The target is the UPF0250 protein GBM95_00095 from Sutterella.

Target sequence: MTEAEKKDVVTIDSEVVQDKESEQLKEAVEQSEALMKFPMEFPIKVMGDASPSFPKEIIGITKSHFEDFDEKNVAVTWSRTRKYQCVTITVTARSREQLDDMYRALTACPMVKYAL

Starting nanobody, numbered sequentially along the chain: EVQLVESGGGVVQPGRSLRLSCAASGFTYTRHIDHWVRQAPGKGLEWIGNIMLFGNTKYNPSLKSLVTISRDDSTNTLYLQMNSLRAEDTAIYYCARQDDDNLEDSDDPGDLQYWGKGTLVTVSS

Folding the sequences together gives this model.
């Protein structure tokens, strides 16, 4: 039962696939870190409560973290079932710390379900 | 091509700890959120928690004190640490991934885009 599933998984993740993917992932992570050259334009997608206050809250958080934020760079859409709203914001990020602080604030916000 | 593979399940005694792993492969380097979800025998899916782009986590409030989610981006591996295991923690444990192209399509845990096959954890004396 679990052995059959593990065998299928191990076969797929076996010698060749597992080794190559680990090496590729390591190189990709290193390249990704090298590609974060600040300042940079950074898109942020935030999904949360389907209420008029949600986009306003996200805009407020964004202004407190990004001094040069332009509110014209905000898009608001609905989730597939309209249970949630998705706010897409583009900011000029000037450091990794600035992004870390922003995502920490988004994660702590009770109205936020997901942030990408 | 894309794949999520859970491991680390098995039989464990009550009160013990267990760490599950989920290896991700074949994904392009897109922005994503990773989740752990479980299903006890005869029950529906129960969301455990997630880990977001920069390592921020959210948990199901009923499980928050029992679990910790982490991720090693250098190996693209997701982890679930479970402590003080009880018989009611017996379940199939799944990892799941959602990316930014499909965020609006993920209203509920069952809507998550990519799933592993699951790993069985049995908590039994």
């Amino acid at each position: 039962m679990t052995e059959a599933e593990k065998k299928d998984v191990v076969t797929i993740d076996s010698e060749v696939v597992q080794d190559k993917e680990s090496e590729q992932l390591k190189e990709a992570v290193e390249q990704s870190e090298a590609l974060m050259k600040f300042p940079m334009e950074f898109p942020i997608k935030v999904m949360g409560d389907a209420s008029p206050s949600f986009p306003k809250e996200i805009i407020g958080i964004t202004k407190s973290h990004f001094e040069d934020f332009d509110e014209k760079n905000v898009a608001v859409t609905w989730s597939r079932t309209r249970k949630y709203q998705c706010v897409t914001i583009t900011v000029t990020a000037r450091s990794r710390e600035q992004l870390d602080d922003m995502y920490r604030a988004l994660t702590a916000c009770p109205m936020v379900k997901y942030a990408l | 091509e894309v794949q999520l593979v859970e491991s680390g399940g098995g039989v464990v005694q009550p009160g013990r700890s267990l760490r599950l792993s989920c290896a991700a492969s074949g994904f392009t380097y897109t922005r994503h959120i990773d989740h752990w979800v479980r299903q006890a025998p005869g029950k529906g899916l129960e969301w455990i928690g997630n880990i977001m782009l920069f390592g921020n986590t959210k948990y199901n409030p009923s499980l928050k004190s029992l679990v910790t989610i982490s991720r090693d981006d250098s190996t693209n591996t997701l982890y679930l640490q479970m402590n003080s295991l009880r018989a009611e923690d017996t379940a199939i444990y799944y990892c799941a991934r959602q990316d930014d192209d499909n965020l609006e399509d993920s209203d509920d845990p069952g809507d998550l885009q990519y799933w592993g096959k699951g790993t069985l954890v049995t908590v039994s004396s």

All structures and binding effects described here came from computational prediction rather than measurement.

## Round 1: R31→L and E104→Q

With the mutations R31→L and E104→Q, predicted binding was greatly diminished, and no reliable pose emerged. In CDR1, R31 had hydrogen-bonded to target Y103 and the backbone of P43 and L116. In CDR3, E104 had bonded to target T77 and, backbone to backbone, R80. Either mutation could have been responsible. The starting design remained the baseline.

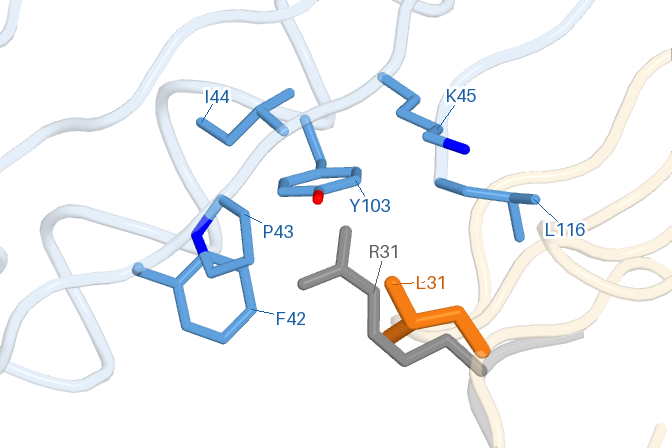
R31→L laid onto the earlier pose near target F42, P43, Y103 and L116, with the old side chain gray, the new one orange and target residues blue. Each close-up shows one of several predicted models, with close polar atoms joined by dashes; the text goes by what most predictions agree on, which may be fewer bonds.

## Round 2: D107→E

This round tried D107→E in CDR3, and modelled binding rose sharply. The aspartate had hydrogen-bonded to S79 and T81 in a target loop. In a shifted pose, glutamate kept those bonds, added one to the backbone of target R80, and gained packing against S79, R80 and K83. Its extra methylene probably let the same negative charge settle further into this basic loop. E107 joined the baseline.

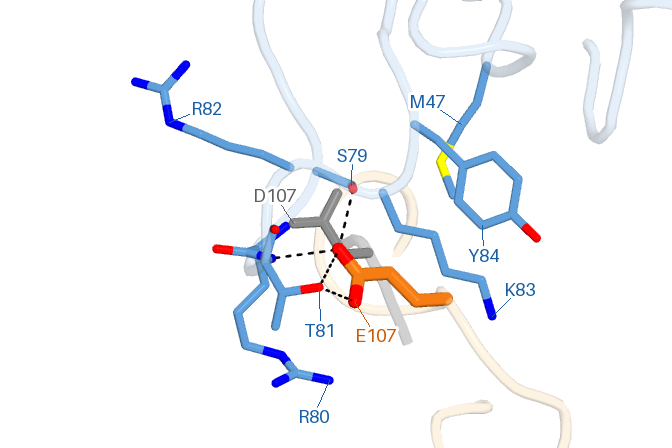
D107→E beside target S79, R80, T81, K83 and Y84.

## Round 3: L112→V

Against the baseline, the L112→V variant ranked far lower for predicted binding and was dropped. This CDR3 leucine had only grazed target Y114, yet with valine the complex could not be placed with confidence. So slight a contact did not explain the loss, though leucine may have supported the shape of CDR3.

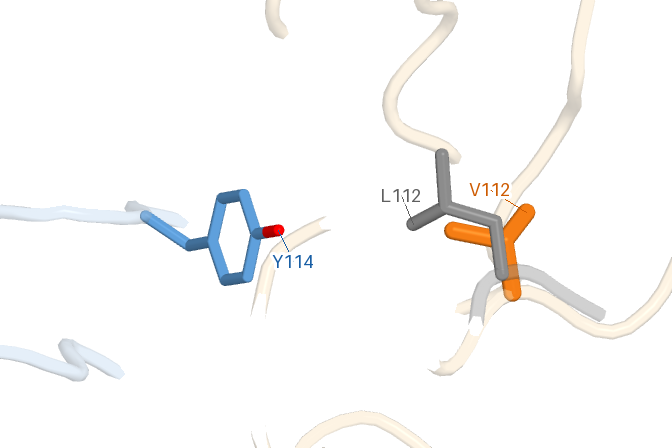
L112→V laid onto the earlier pose near target Y114.

## Round 4: S106→E

The S106→E form was predicted to grip the target far less tightly and was not kept. The small CDR3 serine had brushed target M47, K113 and Y114. Glutamate gained a hydrogen bond to Y114, but the pose moved, separating binder L53 from target F42 and binder K58 from target T107. Accommodating the larger, charged side chain apparently cost CDR2 some packing.

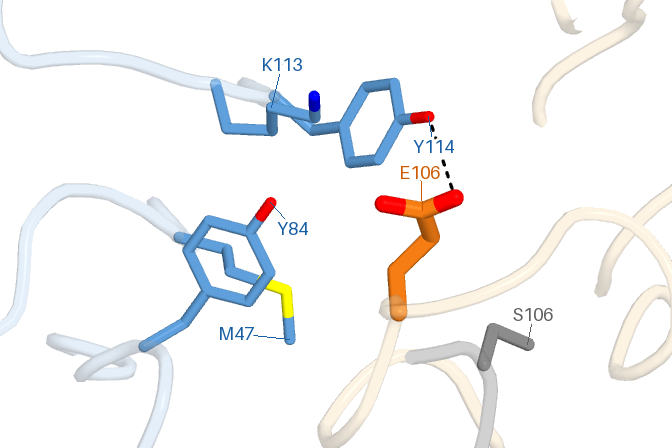
S106→E near target M47, K113 and Y114, with the old binder laid onto the new pose.

## Round 5: D100→F and S106→G

Together, D100→F and S106→G in CDR3 were computed to be roughly affinity-neutral. Phenylalanine kept the aspartate's backbone hydrogen bond to target K45 and its contact with L116, and also lay against P43, I44 and K45. Glycine only skimmed target Y114. The binder adopted a different pose, and the added packing brought no net gain, so the baseline stood.

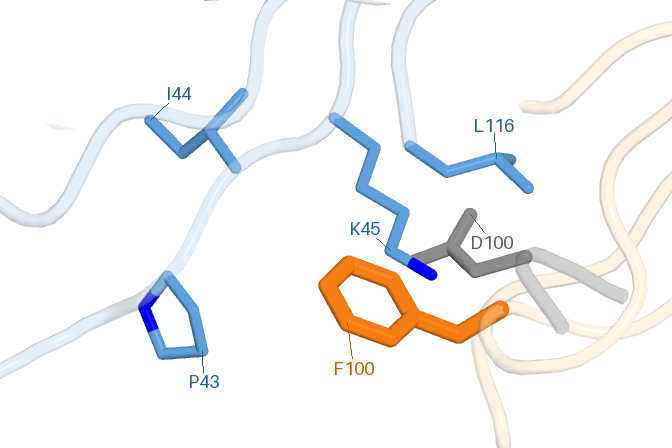
D100→F near target P43, I44, K45 and L116, with the old binder laid onto the new pose.

## Round 6: D99→A

As for D99→A, the binder was expected to hold the target far more loosely, and the mutation was discarded. Both side chains at this CDR3 position made only glancing contact with target L116. The pose shifted and binder E107 lost its packing against target K83, but the contacts offered no clear explanation. The aspartate might have helped organize its own loop.

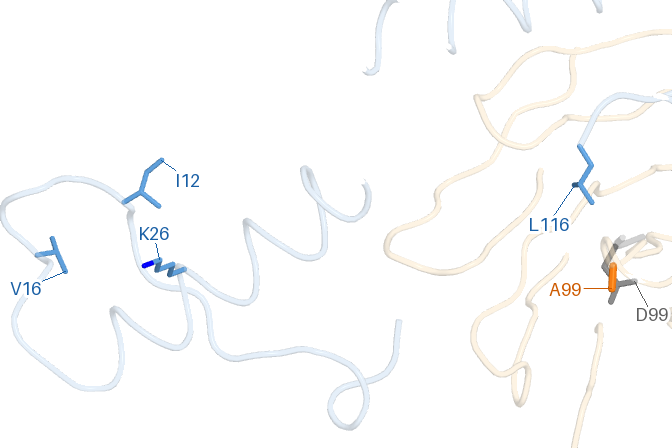
D99→A with target I12, V16, K26 and L116.

## Round 7: N50→L and L103→R

In the mutant carrying N50→L and L103→R, predicted binding was much reduced, and neither mutation was kept. In CDR2, leucine turned a faint contact with target Y114 into packing. In CDR3, L103 had nestled among target K45, M47, Y114 and L116, whereas arginine hardly reached Y114. The pose shifted, and despite gains elsewhere, binder E104 lost its bonds to target K45 and R80. A positive charge plausibly suited this largely nonpolar patch beside a lysine poorly, but neither mutation was tested alone.

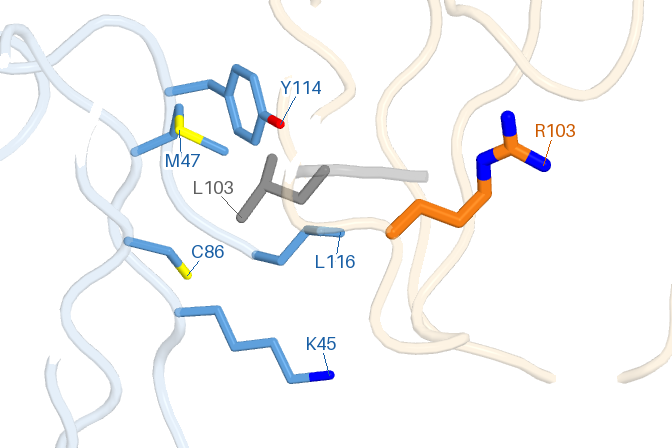
L103→R with target K45, M47, Y114 and L116.

## Round 8: F54→K

Next came F54→K in CDR2, and modelled binding dropped steeply. The phenylalanine had rested against target F42 and the helix residues R96, L99 and Y103. Lysine yielded no dependable pose, probably because it removed a broad hydrophobic ring and brought positive charge near R96. The baseline kept F54.

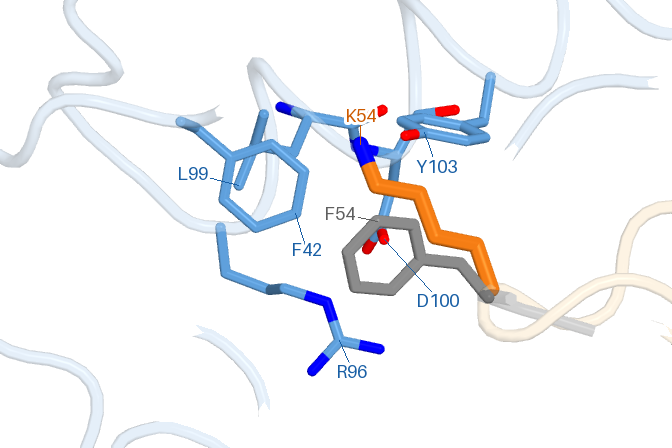
F54→K laid onto the earlier pose near target F42, R96, L99 and Y103.

## Round 9: R31→L

Compared with the baseline, R31→L alone ranked far lower for predicted binding and was rejected. Arginine had packed against target P43 and hydrogen-bonded to the backbone of P43 and L116. With leucine, no trustworthy pose was found. Its side chain cannot donate hydrogen bonds, a likely reason for this loss that may also have applied in round 1.

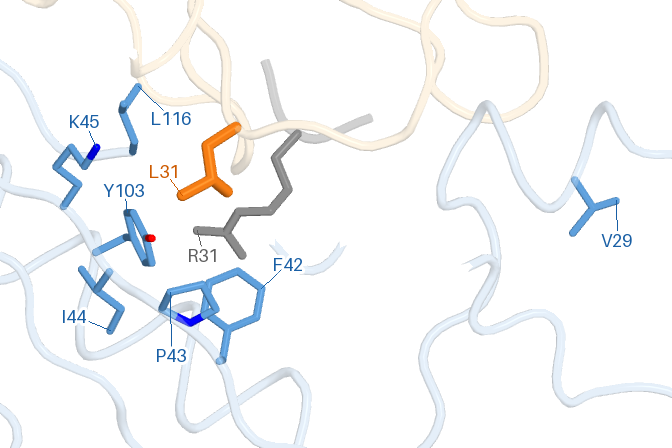
R31→L with target F42, P43, Y103 and L116.

## Round 10: D105→N and E107→R

The form with D105→N and E107→R was predicted to grip far less tightly, leaving the baseline unchanged. D105 had lightly touched target R80, while asparagine found no steady partner. Arginine lost E107's hydrogen bonds to the target loop and put a positive charge close to R80, in a shifted pose. Repulsion and lost bonds were plausible causes, although the two CDR3 mutations could not be separated.

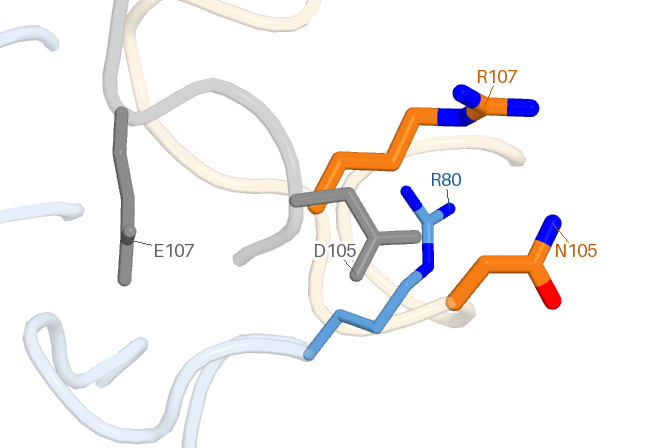
D105→N and E107→R near target R80, with the old binder laid onto the new pose.

## Round 11: E104→I

E104→I was computed to be a strongly affinity-reducing mutation and was set aside. Glutamate had formed a salt bridge with target K45, a hydrogen bond to T77 and a backbone bond with R80, while resting on C86. Isoleucine instead made a backbone hydrogen bond to target Y114, and binder H35 and L103 lost their packing on that ring. The branched, nonpolar side chain seemed to reposition CDR3.

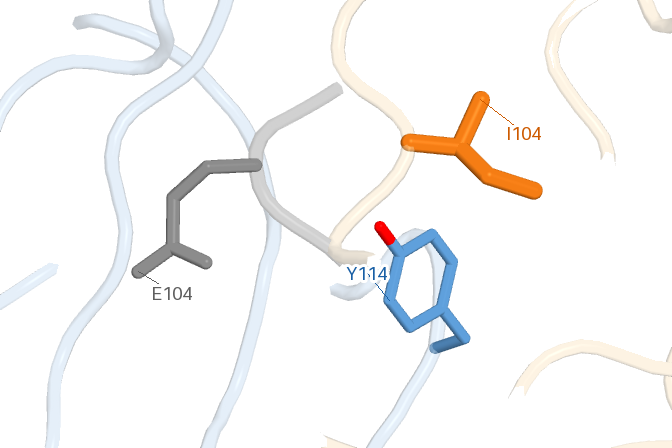
E104→I near target Y114, with the old binder laid onto the new pose.

## Round 12: Q98→L and D100→E

With Q98→L and D100→E in CDR3, the binder was expected to bind more tightly, and both mutations entered the baseline. Leucine packed against target Y114, as glutamine had. E100 stayed against target L116 but lacked the earlier backbone bond to K45. As the pose shifted, binder M52 gained contact with target Y114, binder E104 lost its salt bridge to K45, and binder E107 left K83. More hydrophobic surroundings for Y114 may have helped, but the gain belonged to the pair.

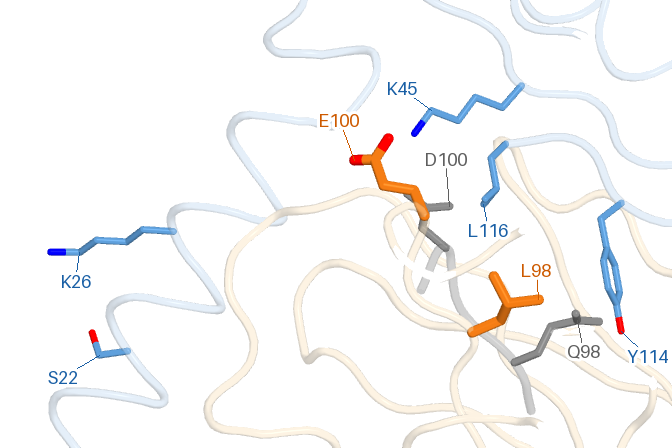
Q98→L and D100→E with target K45, Y114 and L116.

## Round 13: Y29→R

In the Y29→R mutant, predicted binding was roughly preserved. The CDR1 tyrosine had leaned on target E27, whereas arginine only brushed target L35. In a shifted pose, binder M52 lost packing with target T107 and Y114, as did binder E100 with L116, apparently at little cost. The baseline retained Y29.

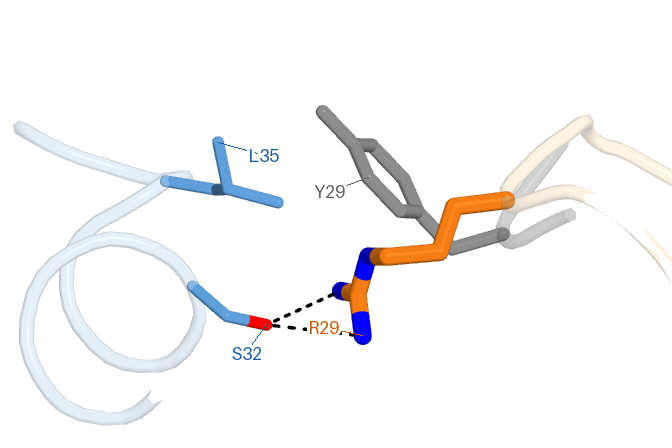
Y29→R near target S32 and L35, with the old binder laid onto the new pose.

## Round 14: I33→T

When I33→T was tried in CDR1, modelled binding fell sharply. Isoleucine had spanned target Y114 and L116, but the smaller, more polar threonine reached only L116. Binder R31 also lost its hydrogen bond and packing with L116. A new bond from binder K58 to the backbone of target C109 evidently did not compensate, and I33 stayed.

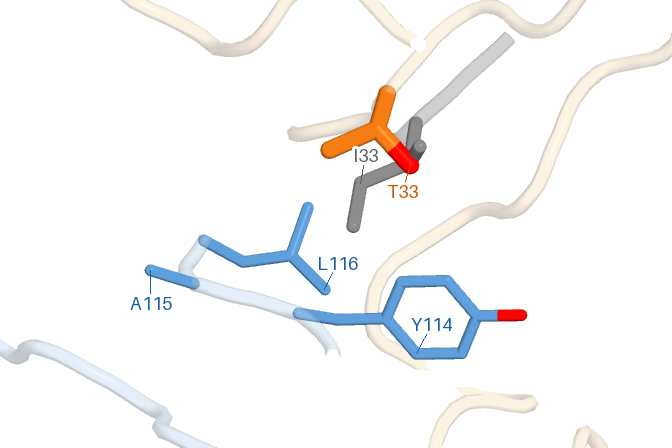
I33→T beside target Y114, A115 and L116.

## Round 15: F27→L and Y29→R

The variant with F27→L and Y29→R ranked about level with the baseline for predicted binding and was not adopted. Leucine traded phenylalanine's faint contact with target E27 for packing on Q24. Arginine gave up tyrosine's contact with E27 and found no lasting replacement. Binder M52 again left target T107 and Y114, while binder L103 gained target C86. This part of CDR1 appeared tolerant of change.

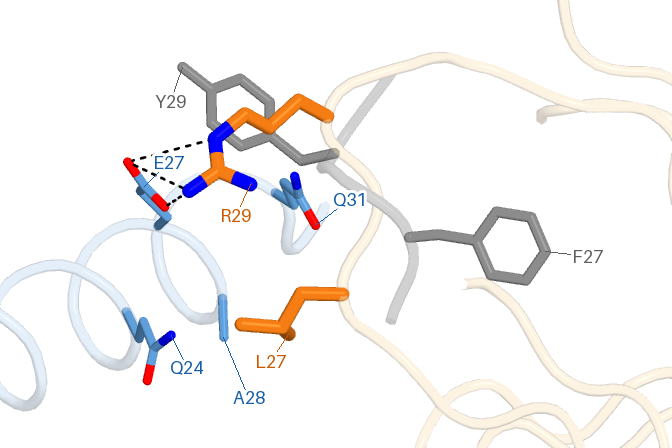
F27→L and Y29→R with target Q24, E27, A28 and Q31.

## The final design and what the target favored

The best design came from round 12 and carried Q98→L, D100→E and D107→E. Its predicted binding was far better than that of the starting nanobody, and its interface was modelled with confidence.

Final sequence: EVQLVESGGGVVQPGRSLRLSCAASGFTYTRHIDHWVRQAPGKGLEWIGNIMLFGNTKYNPSLKSLVTISRDDSTNTLYLQMNSLRAEDTAIYYCARLDEDNLEDSEDPGDLQYWGKGTLVTVSS

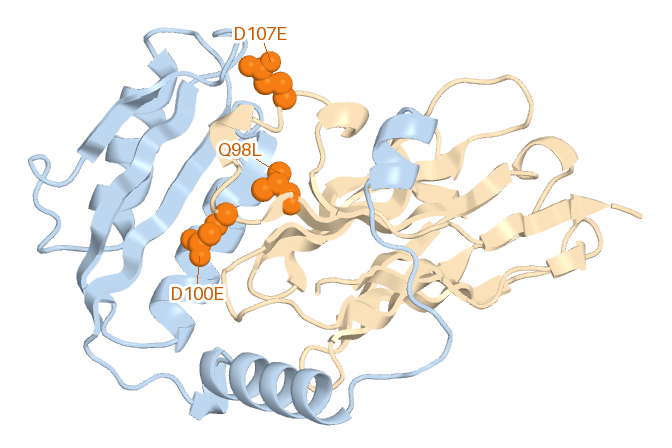
The final complex, with the target pale blue, the binder pale orange and the side chains of Q98→L, D100→E and D107→E as orange spheres.

The predictions favored hydrophobic cover for target Y114 and L116, supplied by binder I33, L103 and, alongside E100, L98. Nearby, they favored arginine at binder position 31 to donate hydrogen bonds to the target backbone, and an aromatic ring at 54 against target R96, L99 and Y103.

At the target's basic S79 to Y84 loop, they favored an acidic CDR3. Glutamate was preferred to aspartate at 107 and to isoleucine at 104, while binder D105 and D108 formed salt bridges with target R80 and K83.

The predictions argued against lysine at binder position 54, leucine at 31, threonine at 33 and glutamate at 106. Arginine at 103 or 107 also looked unfavorable, though each was tried only in a pair. Binder D99 and L112 were best left alone despite their minimal target contact, whereas positions 27, 29 and 100 left room for variation.